# Shaping a nanobody against a copepod CIA30 domain protein

The target is a protein from the copepod Tigriopus californicus that contains an NADH:ubiquinone oxidoreductase intermediate-associated protein 30 (CIA30) domain. The site spans several strands and neighbouring loops, mixing hydrophobic and charged side chains.

Target sequence: MIELPLLLLTWLGSGALLTSSSELTNEMVVKDMSDFDFGQIDNLDGWFESSDTVREPGKSKASFVLQKTQVFQRAIFFSVLNPQENGAGFAGYRVGTDLDLSAVNGLQIRCRSQGSATHYKILLRDESSITGDGSFEAVFQPSSESFTETQVPFSEFKFYYRGQVQPDHEPLDRSKILSIGLQVFGGVYSEFKQSGASALEIDWIKTV

Starting nanobody (VHH): EVQLVESGGGLVQAGGSLRLSCVASGITLGAFPTAWYRQPPGNERDWVATIHGKREIYADSVKGRFTVSRDNAKNTLYLQMNSLEPEDTATYYCWDDRNKIWGQGTLVTVSS

Folding the sequences together gives this model.
């Protein structure tokens, strides 16, 4: 199709560009860590809320947006954490991925926290956990003063089912990371009692 | 309102084939993992297959015989079932992991 570059230009971008658009639409799943460089990407398509409001009667909520100003662009994870006596107390966002991270040792997140929450989780899912209520979770504590780069080694992730650690679950398969999520938490059974409104300002998530 | 509707079940002889469909409304398939489960008579629901992006994930009992797929234009999840065995007799359910919603199910009966 090398003889048609001018024809495609004069066609107002219908044929070949549709093929490219079709591939991008079908890949709503993140396949490259560059999609976590929030200063460079165009949108947060594929990200969806995963908060305790799917449980009756959970009250916590979150939103996840790209903030663009005159001088920077980054992601903002907003949350209102409203723990309930039945143990519900989380708000989060996650995205589907298909990443082989077996050659690296963990994640690193450049962020700064504001508001009530001081402790957040990264949540990972592999083939064994892509559907259902379980995930591999690790806690991290962002700085509130300045942006810092926090490392979250894969060795820190434990498998949780509905807030309870499952020590006998098979290990995380780092060759098949199928979801990455962010969560604020603070329910009755949580190690860290948190509630109220918070924001996590995020420049990027990378591997280490 | 999110709704999943399964169809395509029926009676088939062992060794035969069926294709199940799950039509989604109120959501767009493709952004979330979607799955097939089945419930044999008198038993719990068992996971059958999941589609996640282009990745297809199968339970060992159906691997090589069943194929899960998605048609984004029709907002429909499919399960192609080949080489059916009497043990595949069950009500088959579509599952949406984001909204935690089941379909109503479609019965598959495999006769010997």
């Amino acid at each position: 199709m090398i003889e048609l570059p001018l024809l495609l230009l004069t066609w107002l971008g219908s044929g070949a560009l549709l093929t490219s658009s079709s591939e991008l639409t079908n890949e709503m799943v993140v396949k490259d860590m560059s999609d976590f460089d929030f200063g460079q990407i165009d949108n947060l398509d594929g990200w969806f809320e995963s908060s305790d409001t799917v449980r009756e009667p959970g009250k916590s909520k979150a939103s996840f947006v790209l903030q663009k100003t005159q001088v920077f662009q980054r992601a903002i994870f907003f949350s209102v954490l409203n723990p309930q006596e039945n143990g519900a107390g989380f708000a989060g966002y996650r995205v589907g991925t298909d990443l082989d991270l077996s050659a690296v040792n963990g994640l690193q997140i450049r962020c700064r926290s504001q508001g009530s929450a001081t402790h957040y989780k990264i949540l990972l899912r592999d083939e064994s956990s892509i559907t259902g209520d379980g995930s591999f979770e690790a806690v991290f504590q962002p700085s509130s003063e300045s942006f810092t780069e926090t490392q979250v080694p894969f060795s820190e992730f434990k498998f949780y089912y509905r807030g309870q650690v499952q020590p006998d679950h098979e290990p995380l398969d780092r060759s098949k990371i199928l979801s990455i999520g962010l969560q604020v938490f603070g329910g009755v059974y949580s190690e860290f009692k948190q509630s109220g409104a918070s924001a996590l300002e995020i420049d990027w998530i990378k591997t280490v | 309102e999110v709704q999943l509707v399964e169809s395509g079940g029926g009676l088939v002889q062992a060794g035969g084939s069926l294709r199940l469909s799950c039509v989604a409304s109120g959501i767009t398939l493709g952004a979330f993992p979607t799955a097939w489960y089945r419930q044999p008579p008198g038993n719990e629901r068992d996971w059958v297959a999941t589609i996640h992006g282009k990745r297809e994930i199968y339970a060992d009992s159906v691997k090589g015989r069943f194929t899960v797929s998605r048609d984004n234009a029709k907002n429909t999840l499919y399960l192609q079932m080949n080489s059916l065995e009497p043990e595949d007799t069950a009500t088959y359910y579509c599952w949406d992991d984001r909204n935690k919603i089941w379909g109503q199910g479609t019965l598959v009966t495999v006769s010997s």

Every binding verdict here comes from evaluating predicted structures, with nothing measured. Residues are numbered sequentially along each chain, without an antibody scheme. Each variant is compared with the parent sequence, meaning the best design so far.

## 1. Positions 52 and 100

Would changing the binder's histidine 52 to tyrosine and lysine 100 to glycine disrupt binding? Yes, predicted binding is severely disrupted.

In the parent sequence, CDR2's His52 rests against target Gly96, Ile130 and Leu178 and hydrogen-bonds to the backbone of Thr97 and Leu178. CDR3's Lys100 bonds to the target's Gly132 backbone and pairs with Asp133. The variant cannot be placed reliably; tyrosine may be too large, while glycine offers no charge.

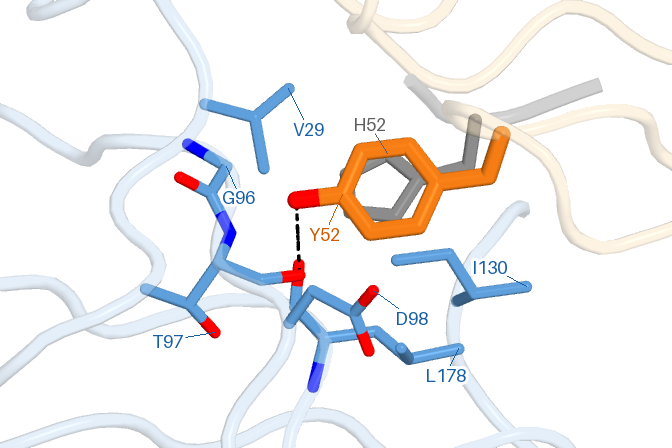
Histidine 52 (gray) to tyrosine (orange), with target residues including Thr97, Ile130 and Leu178 in blue. Dashes in these pictures mark polar contacts in a single prediction; the text goes by what most predictions agree on, which may be fewer bonds.

## 2. Positions 31 and 54

If only improvements merit testing, do alanine 31 to lysine and lysine 54 to tyrosine qualify? They don't; predicted binding drops sharply.

CDR1's residue 31 still touches target Met28, while CDR2's residue 54 trades a glancing contact with target Glu27 for a hydrogen bond to the Glu23 backbone. These contacts don't explain the loss.

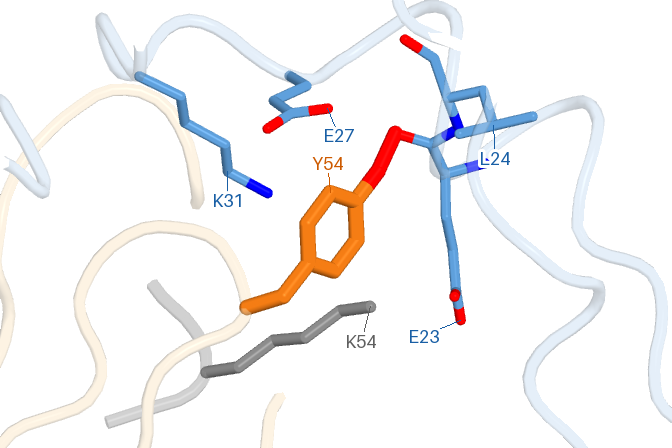
Lysine 54 to tyrosine, near target Glu23, Glu27 and Lys31.

## 3. Positions 55 and 98

Do arginine 55 to lysine and arginine 98 to glycine affect binding? They seem to: modelled binding weakens greatly.

CDR2's Arg55 forms salt bridges with target Asp98 and Glu127 and lies along Lys176 and Leu178. CDR3's Arg98 leans on target Phe48. No dependable arrangement emerges for the variant. Lysine keeps the charge but may not span both acids, and glycine has no side chain to cover the ring.

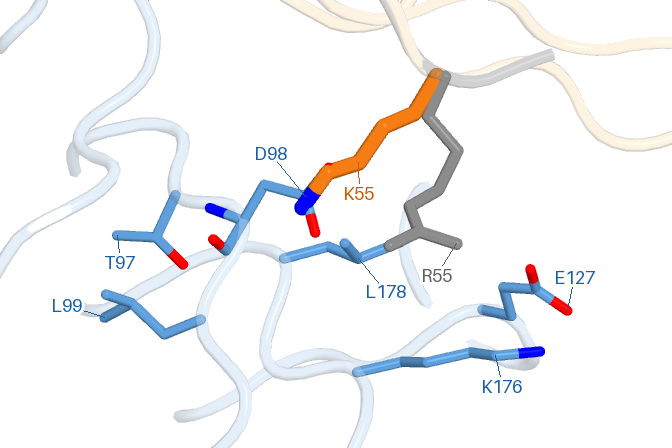
Arginine 55 to lysine, overlaid on the parent's pose near target Asp98 and Glu127.

## 4. Positions 31 and 55

How should alanine 31 to lysine and arginine 55 to glutamate compare with the parent sequence? Binding is predicted to be badly impaired.

The complex is too uncertain to read, but glutamate would plausibly repel the two target acids that Arg55 pairs with. Lysine 31, replacing the alanine beside target Met28, may also contribute.

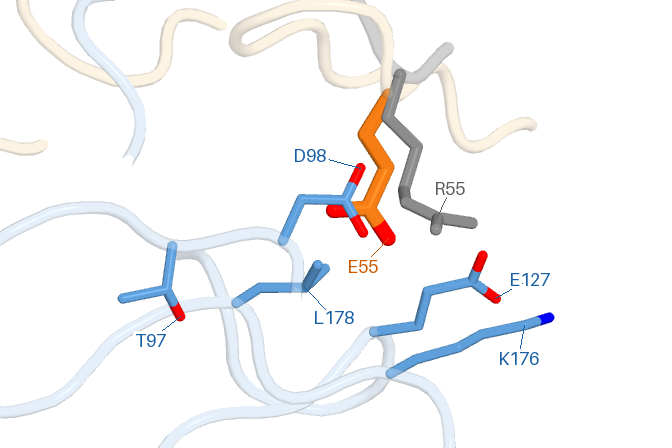
Arginine 55 to glutamate, overlaid on the parent's pose near target Asp98, Glu127 and Lys176.

## 5. Positions 57 and 97

What would you expect from isoleucine 57 to lysine and aspartate 97 to serine? Expect much weaker binding.

CDR3's Asp97 pairs with target Arg94 and Arg125, touches Thr131 and hydrogen-bonds to the Gly132 backbone. CDR2's Ile57 sits against target Glu127. The variant finds no convincing placement, perhaps because neutral serine cannot replace those salt bridges.

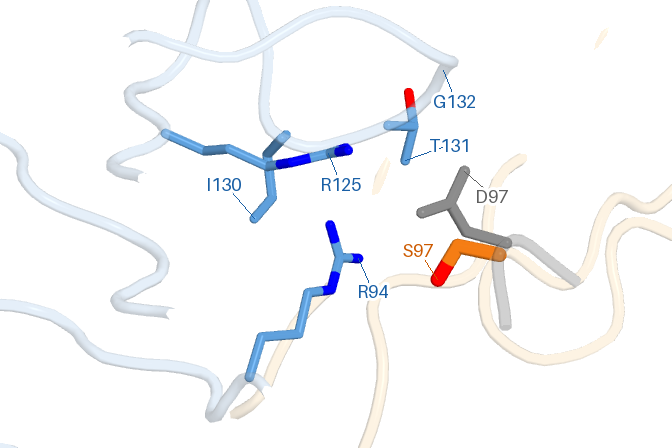
Aspartate 97 to serine, overlaid on the parent's pose near target Arg94 and Arg125.

## 6. Positions 32 and 97

Would phenylalanine 32 to glycine and aspartate 97 to leucine disrupt binding? Yes, the predicted disruption is large.

Glycine removes the CDR1 ring that meets target Phe48, and leucine offers only hydrocarbon to the target's two arginines. Either could explain why the modelled binder has no clear seat.

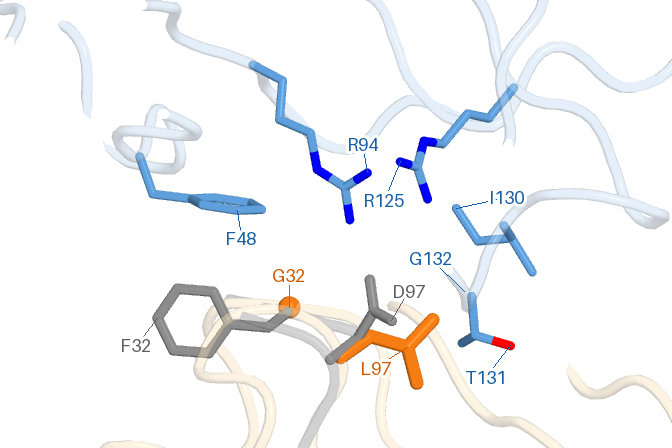
Phenylalanine 32 to glycine and aspartate 97 to leucine, overlaid on the parent's pose near target Phe48, Arg94 and Arg125.

## 7. Positions 30 and 32

Do glycine 30 to tyrosine and phenylalanine 32 to histidine qualify as an improvement? They do; predicted binding goes up.

Gly30 in CDR1 only grazes target Met28, whereas Tyr30 settles against both Thr25 and Met28. His32 keeps the contact with target Phe48. The added packing may outweigh a new approach between binder Lys54 and the like-charged target Lys31. Both substitutions enter the parent sequence.

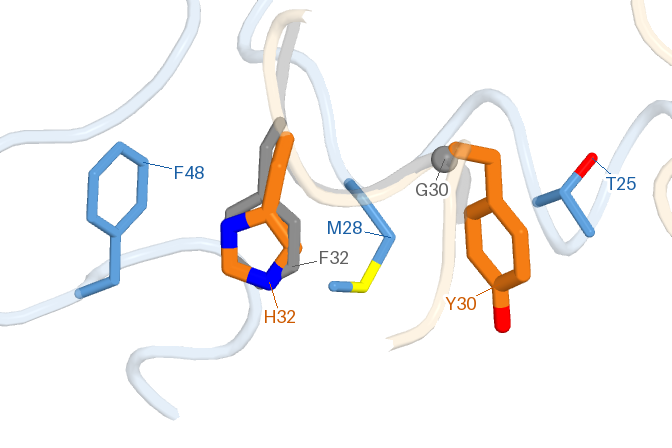
Glycine 30 to tyrosine and phenylalanine 32 to histidine, with target Thr25, Met28 and Phe48.

## 8. Positions 54 and 98

Do lysine 54 to aspartate and arginine 98 to tyrosine affect binding? They don't appear to; the prediction is about level.

Asp54 forms a salt bridge with target Lys31 but sits near the negative Asp98. Tyr98 keeps target Phe48 and adds Glu49, while binder Lys100 loses its bond to target Gly132. Gains and losses may cancel, and the parent sequence stays.

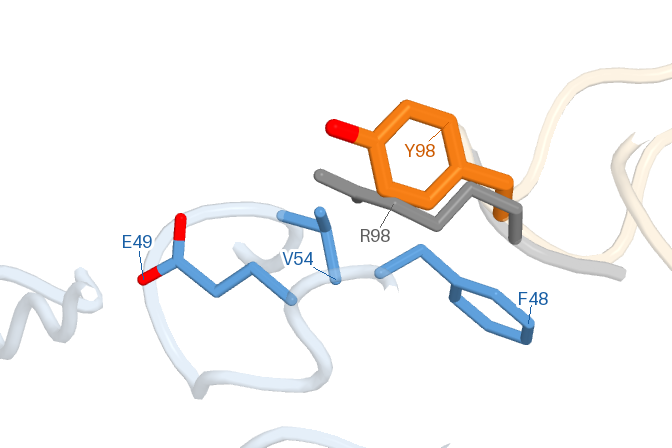
Arginine 98 to tyrosine, with target Phe48 and Glu49.

## 9. Positions 30 and 33

How should tyrosine 30 to asparagine and proline 33 to alanine compare with the parent sequence? Binding is predicted to improve.

Asn30 exchanges tyrosine's packing for contact with target Asn26, including a backbone hydrogen bond that suits its amide. In CDR1, Ala33 keeps proline's contact with target Ile130 but not Phe48. Binder Arg70 gains a salt bridge to target Glu27, and Lys54 no longer crowds target Lys31, though binder Lys100 nears target Arg94. The new polar contacts may drive the gain. Both substitutions carry forward.

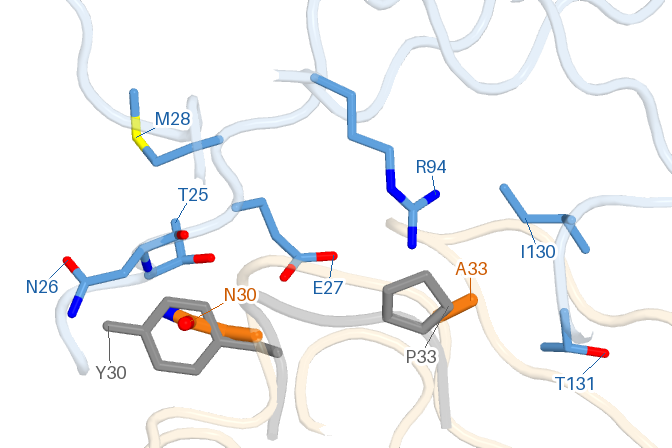
Tyrosine 30 to asparagine and proline 33 to alanine, with target Asn26 and Ile130.

## 10. Positions 52 and 55

What would you expect from histidine 52 to isoleucine and arginine 55 to tyrosine? Expect far weaker binding.

No trustworthy complex results. Isoleucine's side chain cannot reproduce histidine's hydrogen bonds, and tyrosine cannot form salt bridges, so CDR2 probably loses two anchors together.

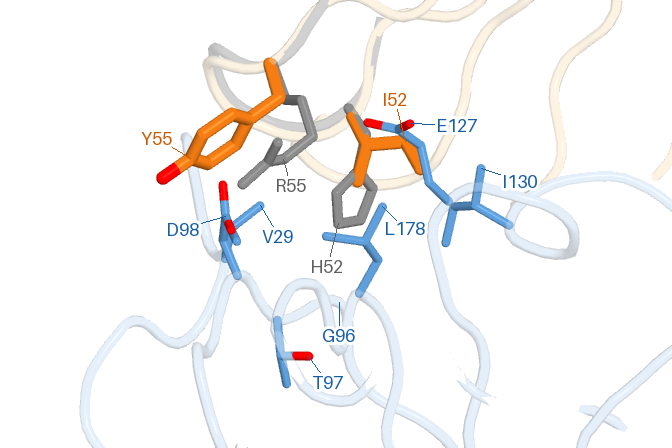
Histidine 52 to isoleucine and arginine 55 to tyrosine, overlaid on the parent's pose near target Thr97, Asp98 and Glu127.

## 11. Positions 53 and 55

Would glycine 53 to threonine and arginine 55 to histidine make a shortlist of improvements? They wouldn't; computed binding falls steeply.

In CDR2, Thr53 firms up glycine's faint contact with target Val29. His55 hydrogen-bonds to target Asp98 and still touches Leu178, but both of arginine's salt bridges vanish, as does binder Arg70's. A shorter, mostly neutral histidine seems a poor match for the acids.

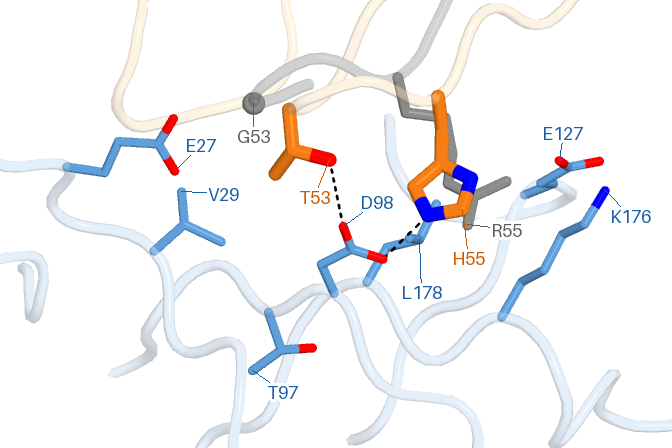
Glycine 53 to threonine and arginine 55 to histidine, with target Val29, Asp98 and Glu127.

## 12. Positions 53 and 97

Would glycine 53 to arginine and aspartate 97 to methionine disrupt binding? Yes, predicted binding suffers heavily.

The nanobody docks differently. Arg53 has no consistent partner, and Met97 lies against target Glu127 and Leu178 instead of the arginines. Losing aspartate's charge may release the original orientation.

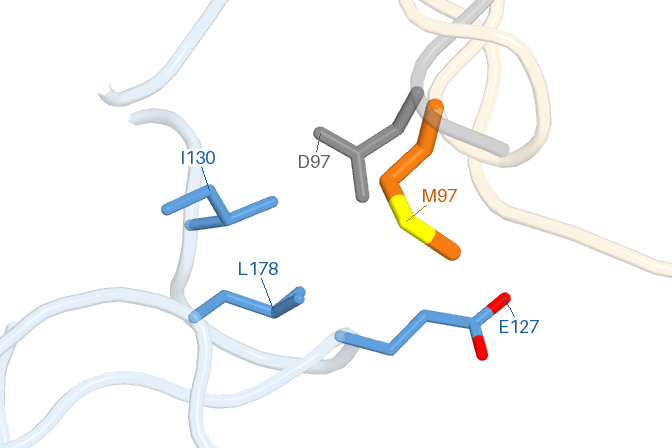
Aspartate 97 to methionine, with the parent overlaid on the new pose near target Glu127, Ile130 and Leu178.

## 13. Positions 30 and 33

Do asparagine 30 to glutamine and alanine 33 to isoleucine affect binding? They seem to: modelled binding becomes much weaker.

Gln30 keeps the bond to target Asn26, and Ile33 still meets target Ile130. However, binder His32 loses target Phe48, and His52 trades target Ile130 for Val29. Branched isoleucine may displace its neighbours, at a cost that new contacts from framework Tyr37 and Trp47 to target Thr131 apparently don't repay.

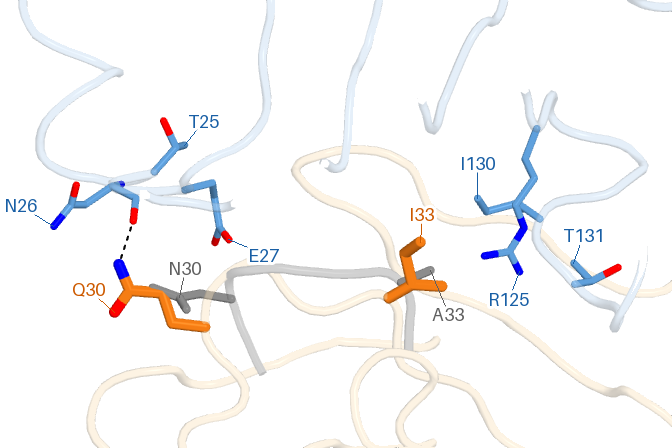
Asparagine 30 to glutamine and alanine 33 to isoleucine, with target Asn26, Ile130 and Thr131.

## 14. Positions 57 and 97

How should isoleucine 57 to phenylalanine and aspartate 97 to glutamate compare with the parent sequence? Binding is predicted to be impaired.

Glu97 preserves both salt bridges and the backbone bond, perhaps explaining a milder loss than with other replacements here. Phe57 keeps target Glu127 and adds Leu178, while binder Arg55 shifts against target Asp98, losing Leu178 and its Glu127 salt bridge. The ring may compete with arginine for space.

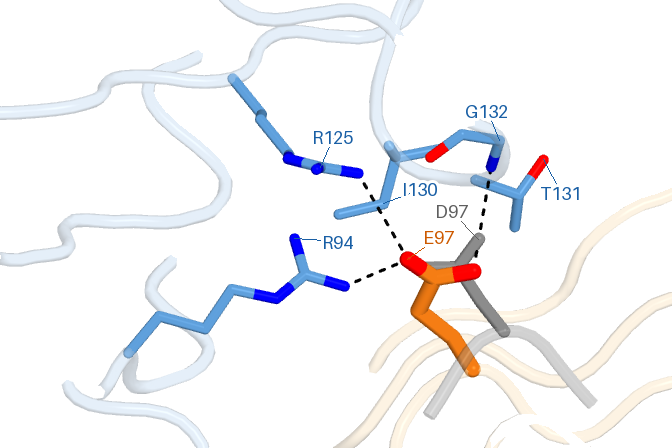
Aspartate 97 to glutamate, with target Arg94, Arg125 and Gly132.

## 15. Positions 32 and 53

What would you expect from histidine 32 to tyrosine and glycine 53 to asparagine? Expect stronger binding, probably.

Tyr32 retains target Phe48, adds Gly96, Ile130 and Ser179, and hydrogen-bonds to Arg94 and Ser179. A ring with a polar tip seems suited to this mixed surface, though Asn53, now resting on target Val29, may share the credit. Binder Arg55 gains packing against target Glu127, while His52 loses target Gly96 and binder Arg70 loses its salt bridge. Both substitutions are kept.

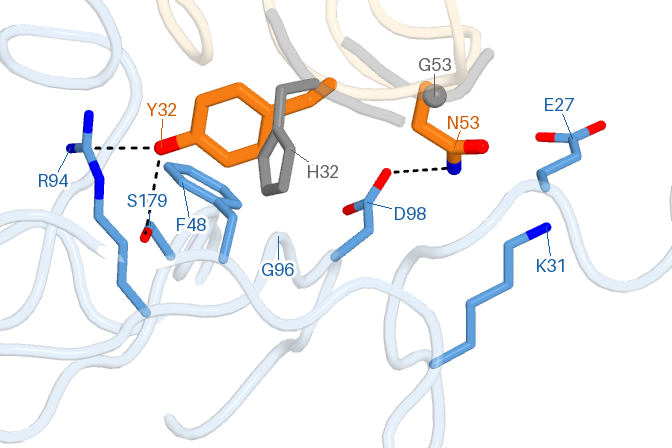
Histidine 32 to tyrosine and glycine 53 to asparagine, with target Phe48, Arg94, Gly96 and Ser179.

## 16. Positions 55 and 57

Would arginine 55 to isoleucine and isoleucine 57 to asparagine disrupt binding? Yes, predicted binding is far poorer.

Both original residues contact target Glu127, and Arg55 also pairs with target Asp98. The variant's placement is unresolved, plausibly because isoleucine leaves those acids without their positive partner.

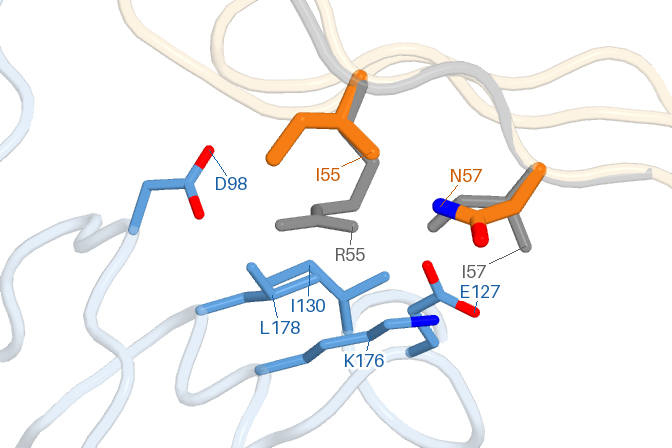
Arginine 55 to isoleucine and isoleucine 57 to asparagine, overlaid on the parent's pose near target Asp98 and Glu127.

## What this target wants

The best design is variant 15: EVQLVESGGGLVQAGGSLRLSCVASGITLNAYATAWYRQPPGNERDWVATIHNKREIYADSVKGRFTVSRDNAKNTLYLQMNSLEPEDTATYYCWDDRNKIWGQGTLVTVSS

It carries glycine 30 to asparagine, phenylalanine 32 to tyrosine, proline 33 to alanine and glycine 53 to asparagine. Its interface is confidently modelled, and its predicted binding is far better than the starting nanobody's.

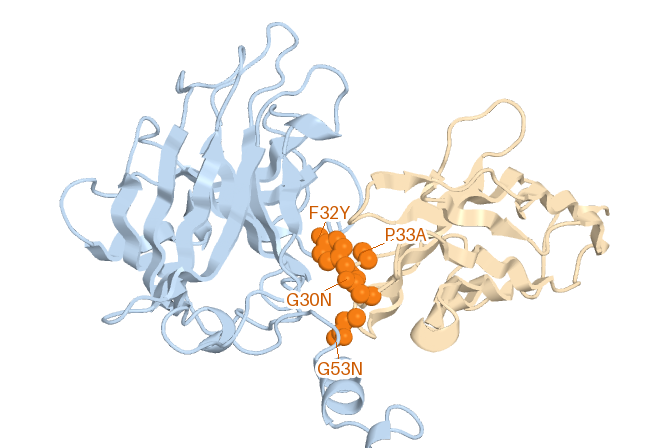
The final complex, with the target pale blue, the binder pale orange and the changed side chains as orange spheres.

Substitutions come in pairs throughout, so individual preferences are inferences. The predictions favor three binder anchors: histidine at 52 for backbone hydrogen bonds, arginine at 55 to span target Asp98 and Glu127, and an acid at 97, preferably aspartate, facing target Arg94. Around them, they favor tyrosine at 32 for packing and hydrogen bonding, a small residue at 33, asparagine at 30 and 53, and isoleucine at 57.

They argue against replacing His52 or Arg55, even with lysine at 55, and against removing the charge at 97. Lysine at 31, extra bulk at 33 or 57, and glycine at 32, 98 or 100 also appear only in variants predicted to bind more weakly.